Designing a nanobody against an enoyl-CoA hydratase/isomerase family protein

The target, from Conexibacter sp. W3-3-2: MFRQVELHPLPVVAAVNGLTIAGGLELALACDFIVASSTARIADGHATYGLFPGAGGAVRLPRRIGTARAKLLLFTGQSRTAVEMEQWGLVDVVADPDALEADVQAICAEIAQRSPVGVRRMKQVVNDQESLPVDRGLRMELDACQIHLGTEDVAEGLAAFNDHRAPKFPGR

The starting nanobody, numbered sequentially along its chain: QVQLQESGGGLVQAGGSLRLSCAASGSISSDYLLTWYRQAPGKQREWVATMYSTGKTRYASSVEGRFTLSRDNAKNTVYLQMNSLKPEDTAVYYCNLQEPYDEYWGQGTQVTVSS

Computed backbone of the complex, before any changes:
């Protein structure tokens, strides 16, 4: 189920404003990055009741925070604050509670100023390289770069740079 | 079961000070967040400040530099020292205690700042 979020052509941001547990954590792990309120808490929580993280929690959590910290959270069922999880690499941005939506929208607005086809291609390479040896990942990256250099977005970006103006990317 | 009691509210003139207390009764986890919120009539509840169990504090920009959190662990009490009060600080102030899996609210204490 959550692979559809991971494979979505556009960036997907998780906004965490309270206690995120079990399936909620697994959904957030499938997003491209996590912005959380400073008052949020995050847990897997399955082990507390003898359940199992069947939506990718055991696979994706260690990729964010490493295997030892992932095992600690998975085995104990502990919740941790978003501030702690930023230090561990699970939470990418911590926002004040009343600023969470505005901070997420500001990040999205920055992304919206970029080439849409470029951003899509960057996401595909970043995601796909995790299942490749480094040398194959670098080949895939080079092939993606060659395709991207032929786009109208690159032509617009170069023109805007030379003209000292903001680009207006056609998305192609 | 945890119960929270706020105290220390009242009427004060602009520029004055108050200290709010949030006392927790019952057994509380050593791993908690204590947060102050406030709500003026007709407005949405607003985050004011949070104290983490480590002693770290965070403040809303509207109160930073004027409000200070402190605690007395022996009394299970967190204090909000409010200095340089403005009429805009007028609200009911609520404390919120967040444990790993449970959340508790106080009933609130009125703070009124007159010009």
């Amino acid at each position: 189920m959550f692979r559809q979020v991971e494979l979505h052509p556009l960036p997907v941001v998780a906004a965490v404003n309270g206690l995120t547990i079990a399936g909620g954590l697994e959904l957030a792990l499938a997003c491209d990055f996590i912005v959380a309120s400073s008052t949020a808490r995050i847990a897997d929580g399955h082990a507390t009741y003898g359940l199992f993280p069947g939506a990718g929690g055991a696979v994706r959590l260690p990729r964010r925070i490493g295997t030892a910290r992932a095992k600690l959270l998975l085995f104990t069922g502990q919740s941790r604050t978003a501030v702690e999880m930023e230090q561990w690499g699970l939470v990418d941005v911590v926002a004040d509670p009343d600023a969470l939506e505005a901070d997420v929208q500001a990040i999205c607005a920055e992304i919206a100023q970029r080439s849409p086809v470029g951003v899509r291609r960057m996401k595909q390479v970043v995601n796909d390289q995790e299942s490749l040896p480094v040398d194959r990942g670098l080949r895939m990256e080079l092939d993606a770069c060659q395709i991207h250099l032929g786009t109208e977005d690159v032509a617009e970006g170069l023109a805007a740079f030379n003209d000292h103006r903001a680009p207006k990317f056609p998305g192609r | 079961q945890v119960q929270l009691q706020e105290s220390g509210g009242g009427l004060v003139q602009a520029g004055g000070s108050l200290r709010l207390s949030c006392a927790a009764s019952g057994s509380i986890s050593s791993d908690y967040l204590l947060t102050w919120y406030r709500q003026a009539p007709g407005k949405q509840r607003e985050w004011v400040a949070t104290m983490y169990s480590t002693g770290k504090t965070r403040y809303a920009s509207s109160v930073e530099g004027r409000f200070t959190l402190s605690r007395d662990n022996a009394k299970n009490t967190v204090y909000l020292q409010m200095n340089s009060l403005k009429p805009e600080d007028t609200a009911v102030y609520y404390c919120n205690l967040q444990e790993p899996y449970d959340e508790y609210w106080g009933q609130g204490t009125q703070v009124t700042v007159s010009s």

All structures and changes in binding described here are computed, not measured.

1. How does the binder's CDR3 swap Gln98Phe compare with the start? Prediction: it ranks better and becomes the running best. Glutamine hydrogen-bonds to the backbone of target Thr39, whereas phenylalanine lies against target Gly18, Leu19 and Arg41. Covering this partly nonpolar patch seems to outweigh the lost bond.

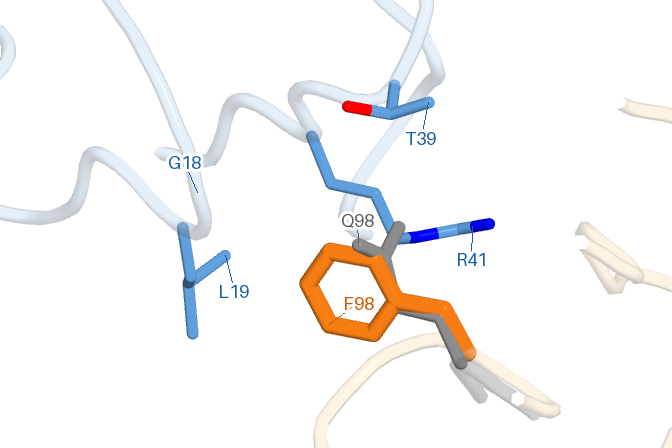
Gln98Phe beside target Gly18, Leu19, Thr39 and Arg41, with the old side chain gray, the new one orange and target residues blue. Throughout, dashed lines are the polar contacts of just the one model drawn; a bond that most other predictions lack is treated as absent in the text.

2. What does Phe98His do at the same position? Prediction: the variant ranks worse, so phenylalanine stays. Histidine still meets target Arg41 but loses Gly18 and Leu19, probably because its smaller, more polar ring covers the patch less well.

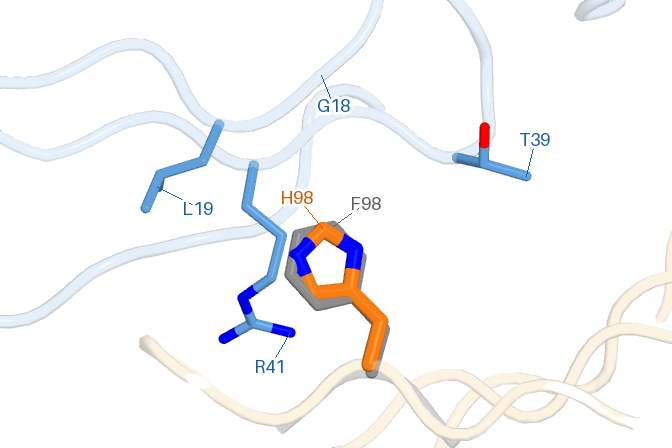
Phe98His with target Gly18, Leu19, Thr39 and Arg41.

3. What follows from Leu33Gln in CDR1, with Phe98Tyr and Tyr101Gln in CDR3? Prediction: this ranks far worse and is dropped. In the running best, Leu33 rests on target Thr39 and Thr81, while Tyr101 touches target Leu19, Ile21 and Ala43 and bonds to the Gly77 backbone. The variant cannot be placed reliably, so its contacts are unknown.

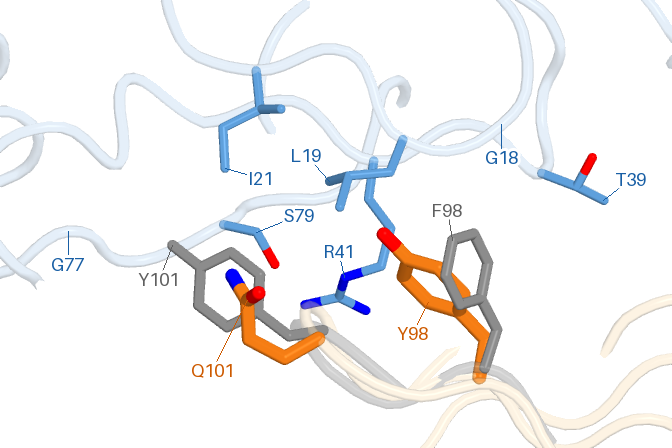
Phe98Tyr and Tyr101Gln, laid onto the earlier pose, near target Leu19, Ile21, Arg41 and Gly77.

4. How do Asp31Asn and Leu33Met in CDR1 fare alongside Phe98Ser? Prediction: together they rank better, and all three enter the running best. Asn31 trades a salt bridge with target Arg41 for hydrogen bonds to Arg41 and Glu84. Met33 keeps leucine's contacts and also reaches Arg41, while Ser98 gives up the ring's packing for a backbone hydrogen bond to that arginine. Binder Tyr101 leaves target Ile21 and Ala43. No single swap can be credited.

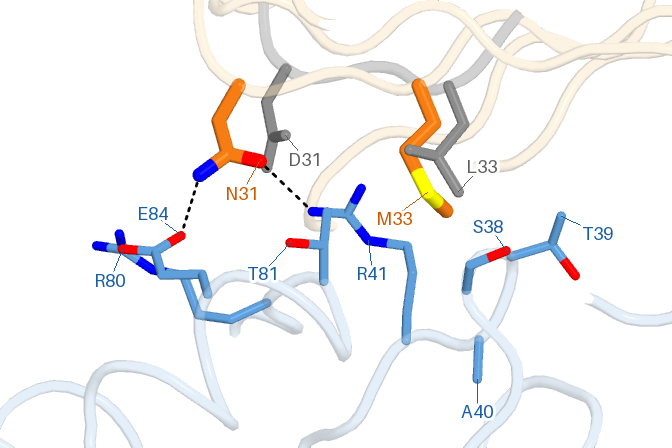
Leu33Met and Asp31Asn near target Thr39, Arg41, Thr81 and Glu84.

5. What comes of Met33Asp, Tyr59His in CDR2 and Glu99Gln in CDR3? Prediction: the set ranks far worse. Asp33 forms a salt bridge with target Arg41 but abandons methionine's packing against Thr39 and Thr81. His59 loses a faint contact with target Asp96, and Gln99 loses a backbone bond to Arg41. Binder Asn31 also loses its hydrogen bonds, and binder Glu46 comes near the like-charged target Asp98. The salt bridge apparently cannot offset all this.

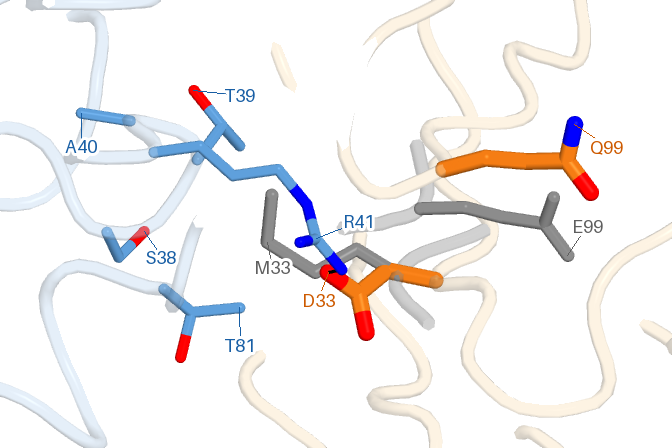
Met33Asp and Glu99Gln near target Thr39, Arg41 and Thr81.

6. Where does a variant with Tyr32Arg in CDR1, Tyr52Phe in CDR2 and Tyr101Lys land? Prediction: it ranks far worse than the running best. Without a hydroxyl, Phe52 loses the hydrogen bond to the backbone of target Ser38, and it also leaves Thr81. Lys101 keeps tyrosine's contact with target Gln78 but not its bond to the Thr76 backbone. Tyr32 only grazes target Arg41, and Arg32 finds no lasting partner. The lost bonds plausibly contribute.

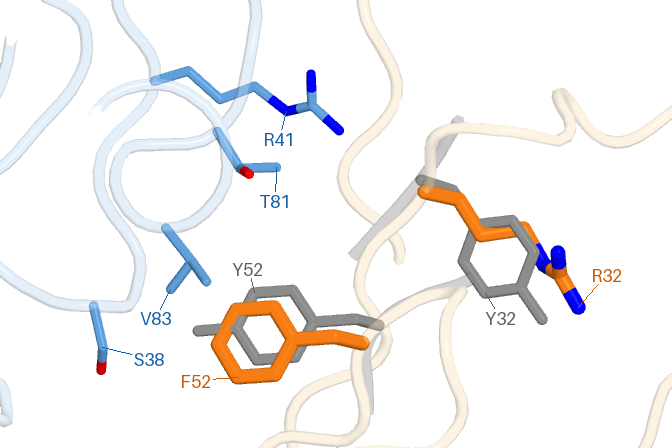
Tyr52Phe and Tyr32Arg with target Ser38, Arg41, Thr81 and Val83.

7. And Tyr32His, Tyr52Leu and Glu99Lys? Prediction: these rank far worse. No dependable binding position emerges, so the cause is uncertain. Leucine lacks the ring and hydroxyl that Tyr52 uses on the target, and lysine puts a positive charge near target Arg41.

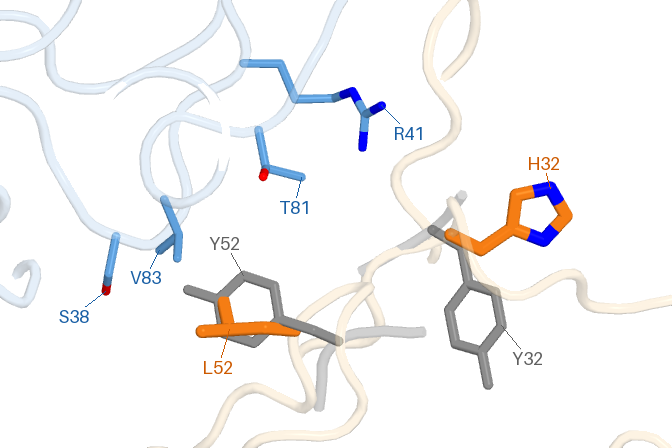
Tyr52Leu and Tyr32His, laid onto the earlier pose, near target Ser38, Arg41, Thr81 and Val83.

8. What is the effect of Met33Phe alone? Prediction: the variant ranks far worse. Phenylalanine touches the same target residues as methionine, Thr39, Arg41 and Thr81, though the binder's framework Trp47 loses contact with Thr39. The contacts hardly explain so large a drop; a rigid ring may fit less well than a flexible chain.

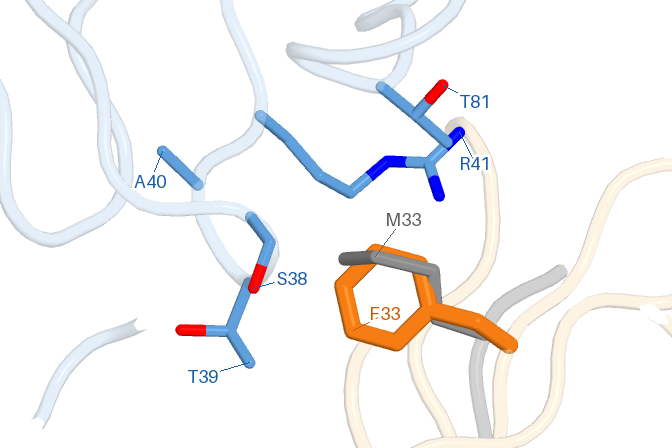
Met33Phe among target Thr39, Arg41 and Thr81.

9. How do Tyr32Arg, Thr50Asn in CDR2 and Tyr101Met do together? Prediction: they rank far worse. Positions 32 and 50 have little contact before or after. Met101 stays against target Gln78 but lacks tyrosine's bond to the Thr76 backbone. Binder Asn31 loses its hydrogen bonds and Met33 slips off target Arg41, so the cost may be spread across loops.

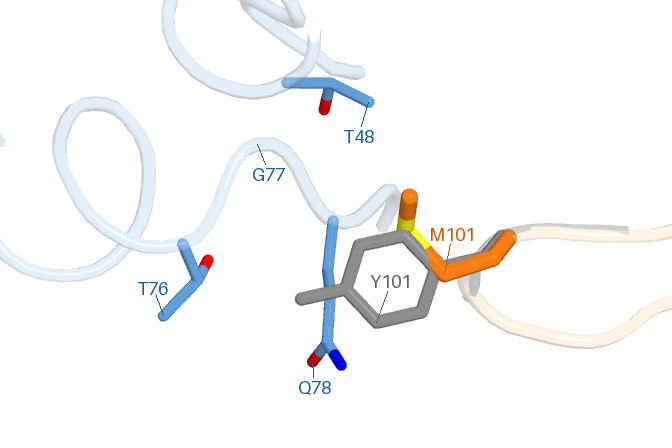
Tyr101Met near target Thr48, Thr76, Gly77 and Gln78.

10. What happens with Met33Ile? Prediction: it ranks worse, and methionine is kept. Isoleucine touches target Thr39 and Thr81 but no longer Arg41. Binder Trp47 and Tyr52 also lose contact with Thr39 and Thr81 respectively, suggesting that a shorter, branched side chain unsettles its neighbors.

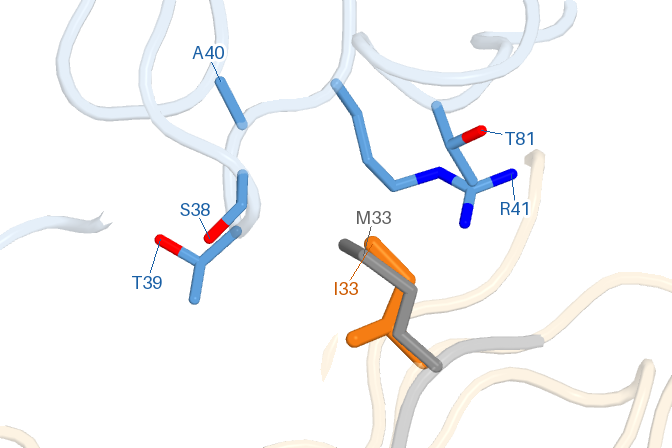
Met33Ile among target Thr39, Arg41 and Thr81.

11. How does Tyr52His compare? Prediction: histidine ranks worse. It keeps contact with target Val83 but loses Thr81 and the hydrogen bond to the Ser38 backbone. Tyrosine's longer reach probably lets it serve all of these at once.

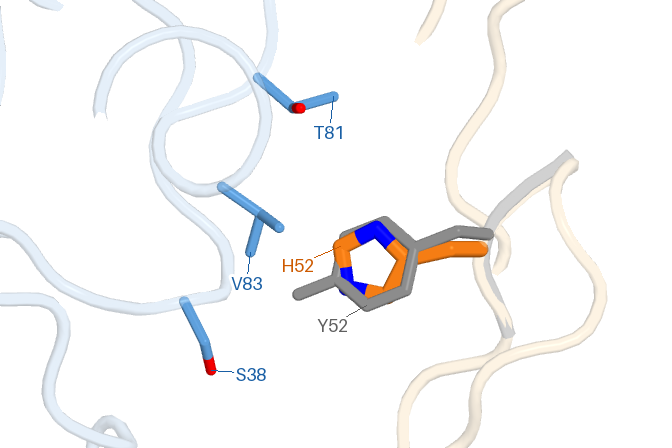
Tyr52His with target Ser38, Thr81 and Val83.

12. What does the binder swap Ser98Asp bring? Prediction: it ranks worse, so serine remains. Aspartate keeps the backbone bond to target Arg41 and adds packing and a salt bridge there. These contacts do not explain the outcome, though stripping water from a carboxylate may cost more than the pairing returns.

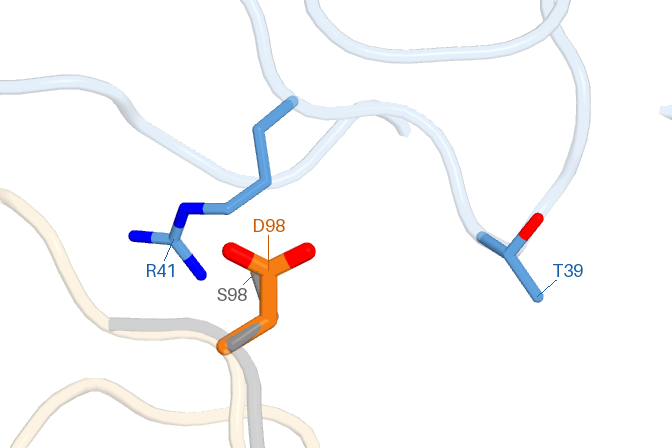
Ser98Asp beside target Thr39 and Arg41.

13. What about Pro100Asp in CDR3? Prediction: this ranks better and becomes the running best. Proline's backbone bonds to target Ser79; aspartate's bonds to both Ser79 and Arg41. Binder Tyr101 regains target Ile21 and hydrogen-bonds to Thr48, while binder Trp47 trades contact with Thr39 for a backbone bond to target Asp98. Binder Asn31 loses its earlier bonds to Arg41 and Glu84, though its backbone bonds to Arg41. Removing proline's constraint may let the loop settle more favorably.

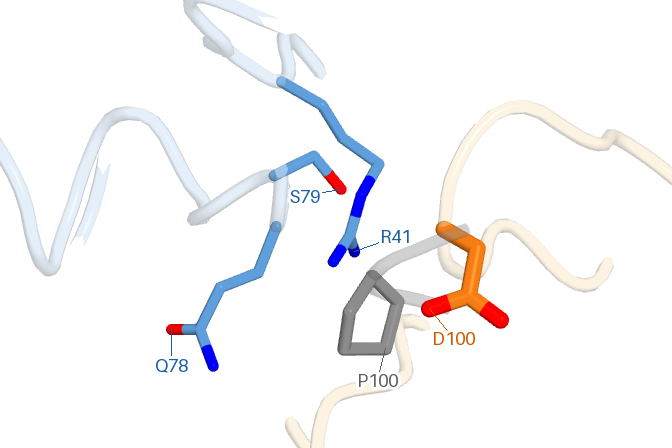
Pro100Asp near target Arg41, Gln78 and Ser79.

14. How does Asp100Asn compare with that design? Prediction: the two rank about the same, and aspartate stays. Asparagine makes the same backbone bonds to target Arg41 and Ser79, which suggests that the negative charge matters little here.

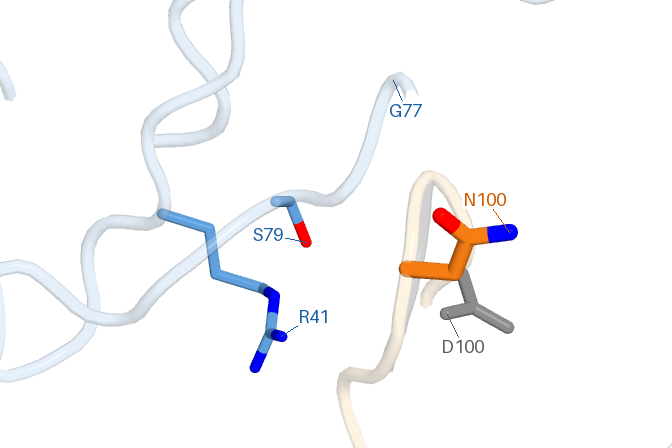
Asp100Asn near target Arg41, Gly77 and Ser79.

15. What results from Asn31Asp, Met33Gln and Ser98Met? Prediction: the combination ranks far worse. Asp31 merely brushes target Arg41. Gln33 hydrogen-bonds to Arg41 and the Thr39 backbone but leaves Thr81, and Met98 lies against target Leu19 and Arg41. The backbone bonds from binder positions 31, 98 and 100 to Arg41 all disappear, which may outweigh the new contacts.

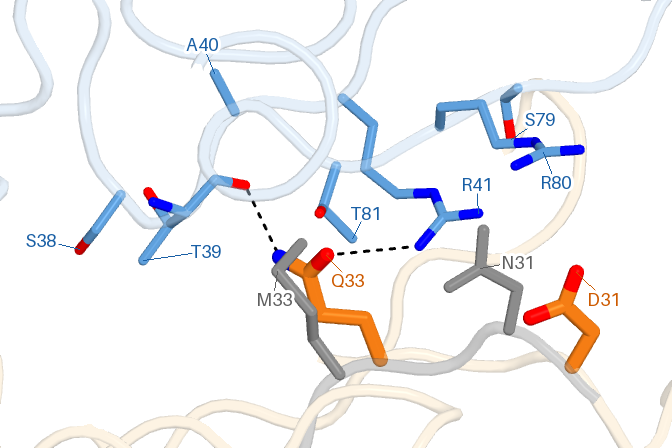
Met33Gln and Asn31Asp near target Thr39, Arg41 and Thr81.

16. How do Met33Asn, Arg58His in CDR2 and Ser98Trp fare? Prediction: they rank far worse. Asn33 bonds much as glutamine does and likewise leaves target Thr81. His58 gives up arginine's salt bridge with target Asp96 and most of its contact with Ser38. Trp98 covers target Gly18, Leu19 and Arg41, but binder positions 98 and 100 lose their backbone bonds to Arg41. The swaps' shares cannot be separated.

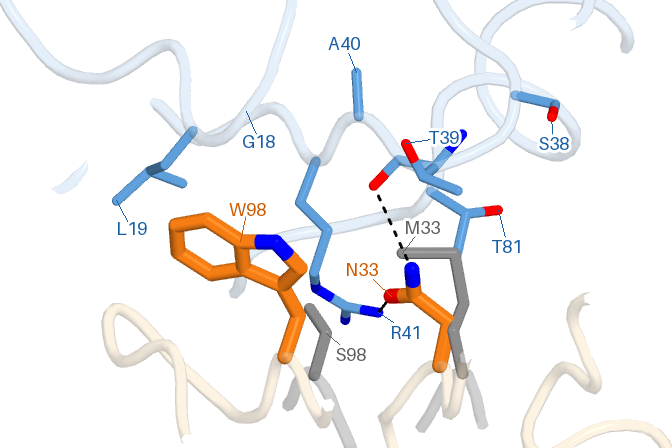
Met33Asn and Ser98Trp near target Gly18, Leu19, Thr39, Arg41 and Thr81.

17. Where do Tyr32Phe, Ser98Gly and Tyr101Ser place the design? Prediction: it ranks far worse. Phe32 has no stable contact, and Gly98 loses the backbone bond to target Arg41. Tyr101 rests against target Ile21, Thr48 and Ser79 and bonds to Thr48 and the Gly77 backbone, whereas serine only skims the surface. That loss is probably a major part of the drop.

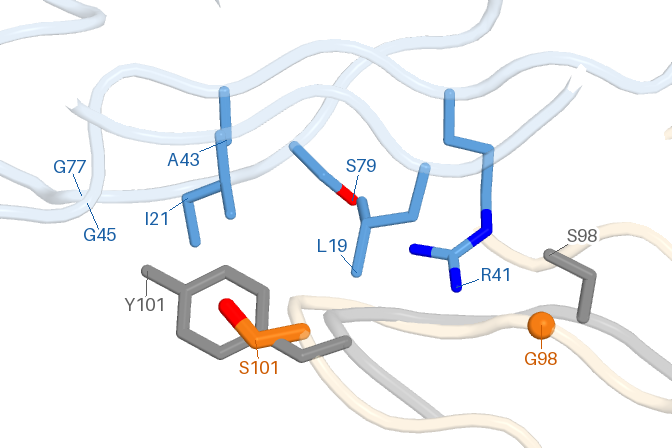
Tyr101Ser and Ser98Gly near target Ile21, Arg41, Gly77 and Ser79.

18. What does Glu99Asp do? Prediction: the ranking is essentially unchanged, and glutamate stays. Either side chain has only marginal contact with target Arg41, so shortening it while keeping the charge seems to matter little.

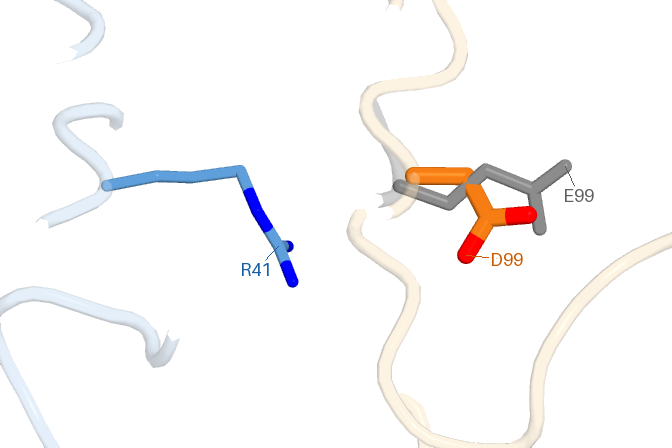
Glu99Asp beside target Arg41.

The overall best is variant 13, which differs from the start by Asp31Asn, Leu33Met, Gln98Ser and Pro100Asp. It ranks far better than the start in predicted binding, and its interface is modelled with confidence.

Its sequence: QVQLQESGGGLVQAGGSLRLSCAASGSISSNYMLTWYRQAPGKQREWVATMYSTGKTRYASSVEGRFTLSRDNAKNTVYLQMNSLKPEDTAVYYCNLSEDYDEYWGQGTQVTVSS

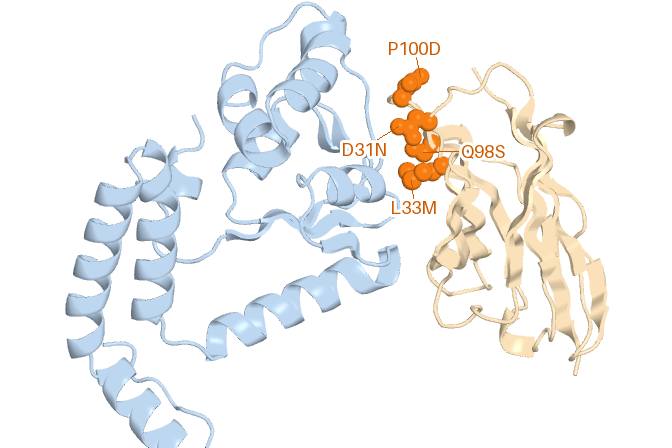
The final complex, with the target pale blue, the binder pale orange and side chains that differ from the start as orange spheres.

For this target, the predictions favor a binder that meets Arg41 with backbone hydrogen bonds, here from binder Asn31, Ser98 and Asp100. Position 33 suits flexible, nonpolar methionine, spanning target Thr39, Arg41 and Thr81. Position 98 suits serine in the final setting, although phenylalanine outranks glutamine and histidine in the starting one. Position 100 takes aspartate or asparagine about equally well.

The predictions also favor tyrosine at 52, linking target Ser38, Thr81 and Val83, and at 101, against target Ile21, Thr48 and Gly77. Binder Arg58 pairs with target Asp96, and binder Trp47 lies on Asp96 and Pro97. The case for Tyr101 and Arg58 rests on combined swaps, and Trp47 is never varied.

The predictions disfavor phenylalanine or isoleucine at 33, histidine at 52 and aspartate at 98. Polar residues at 33 also fare poorly, though they appear only alongside other swaps. A salt bridge to target Arg41 is not in itself a sign of better predicted binding.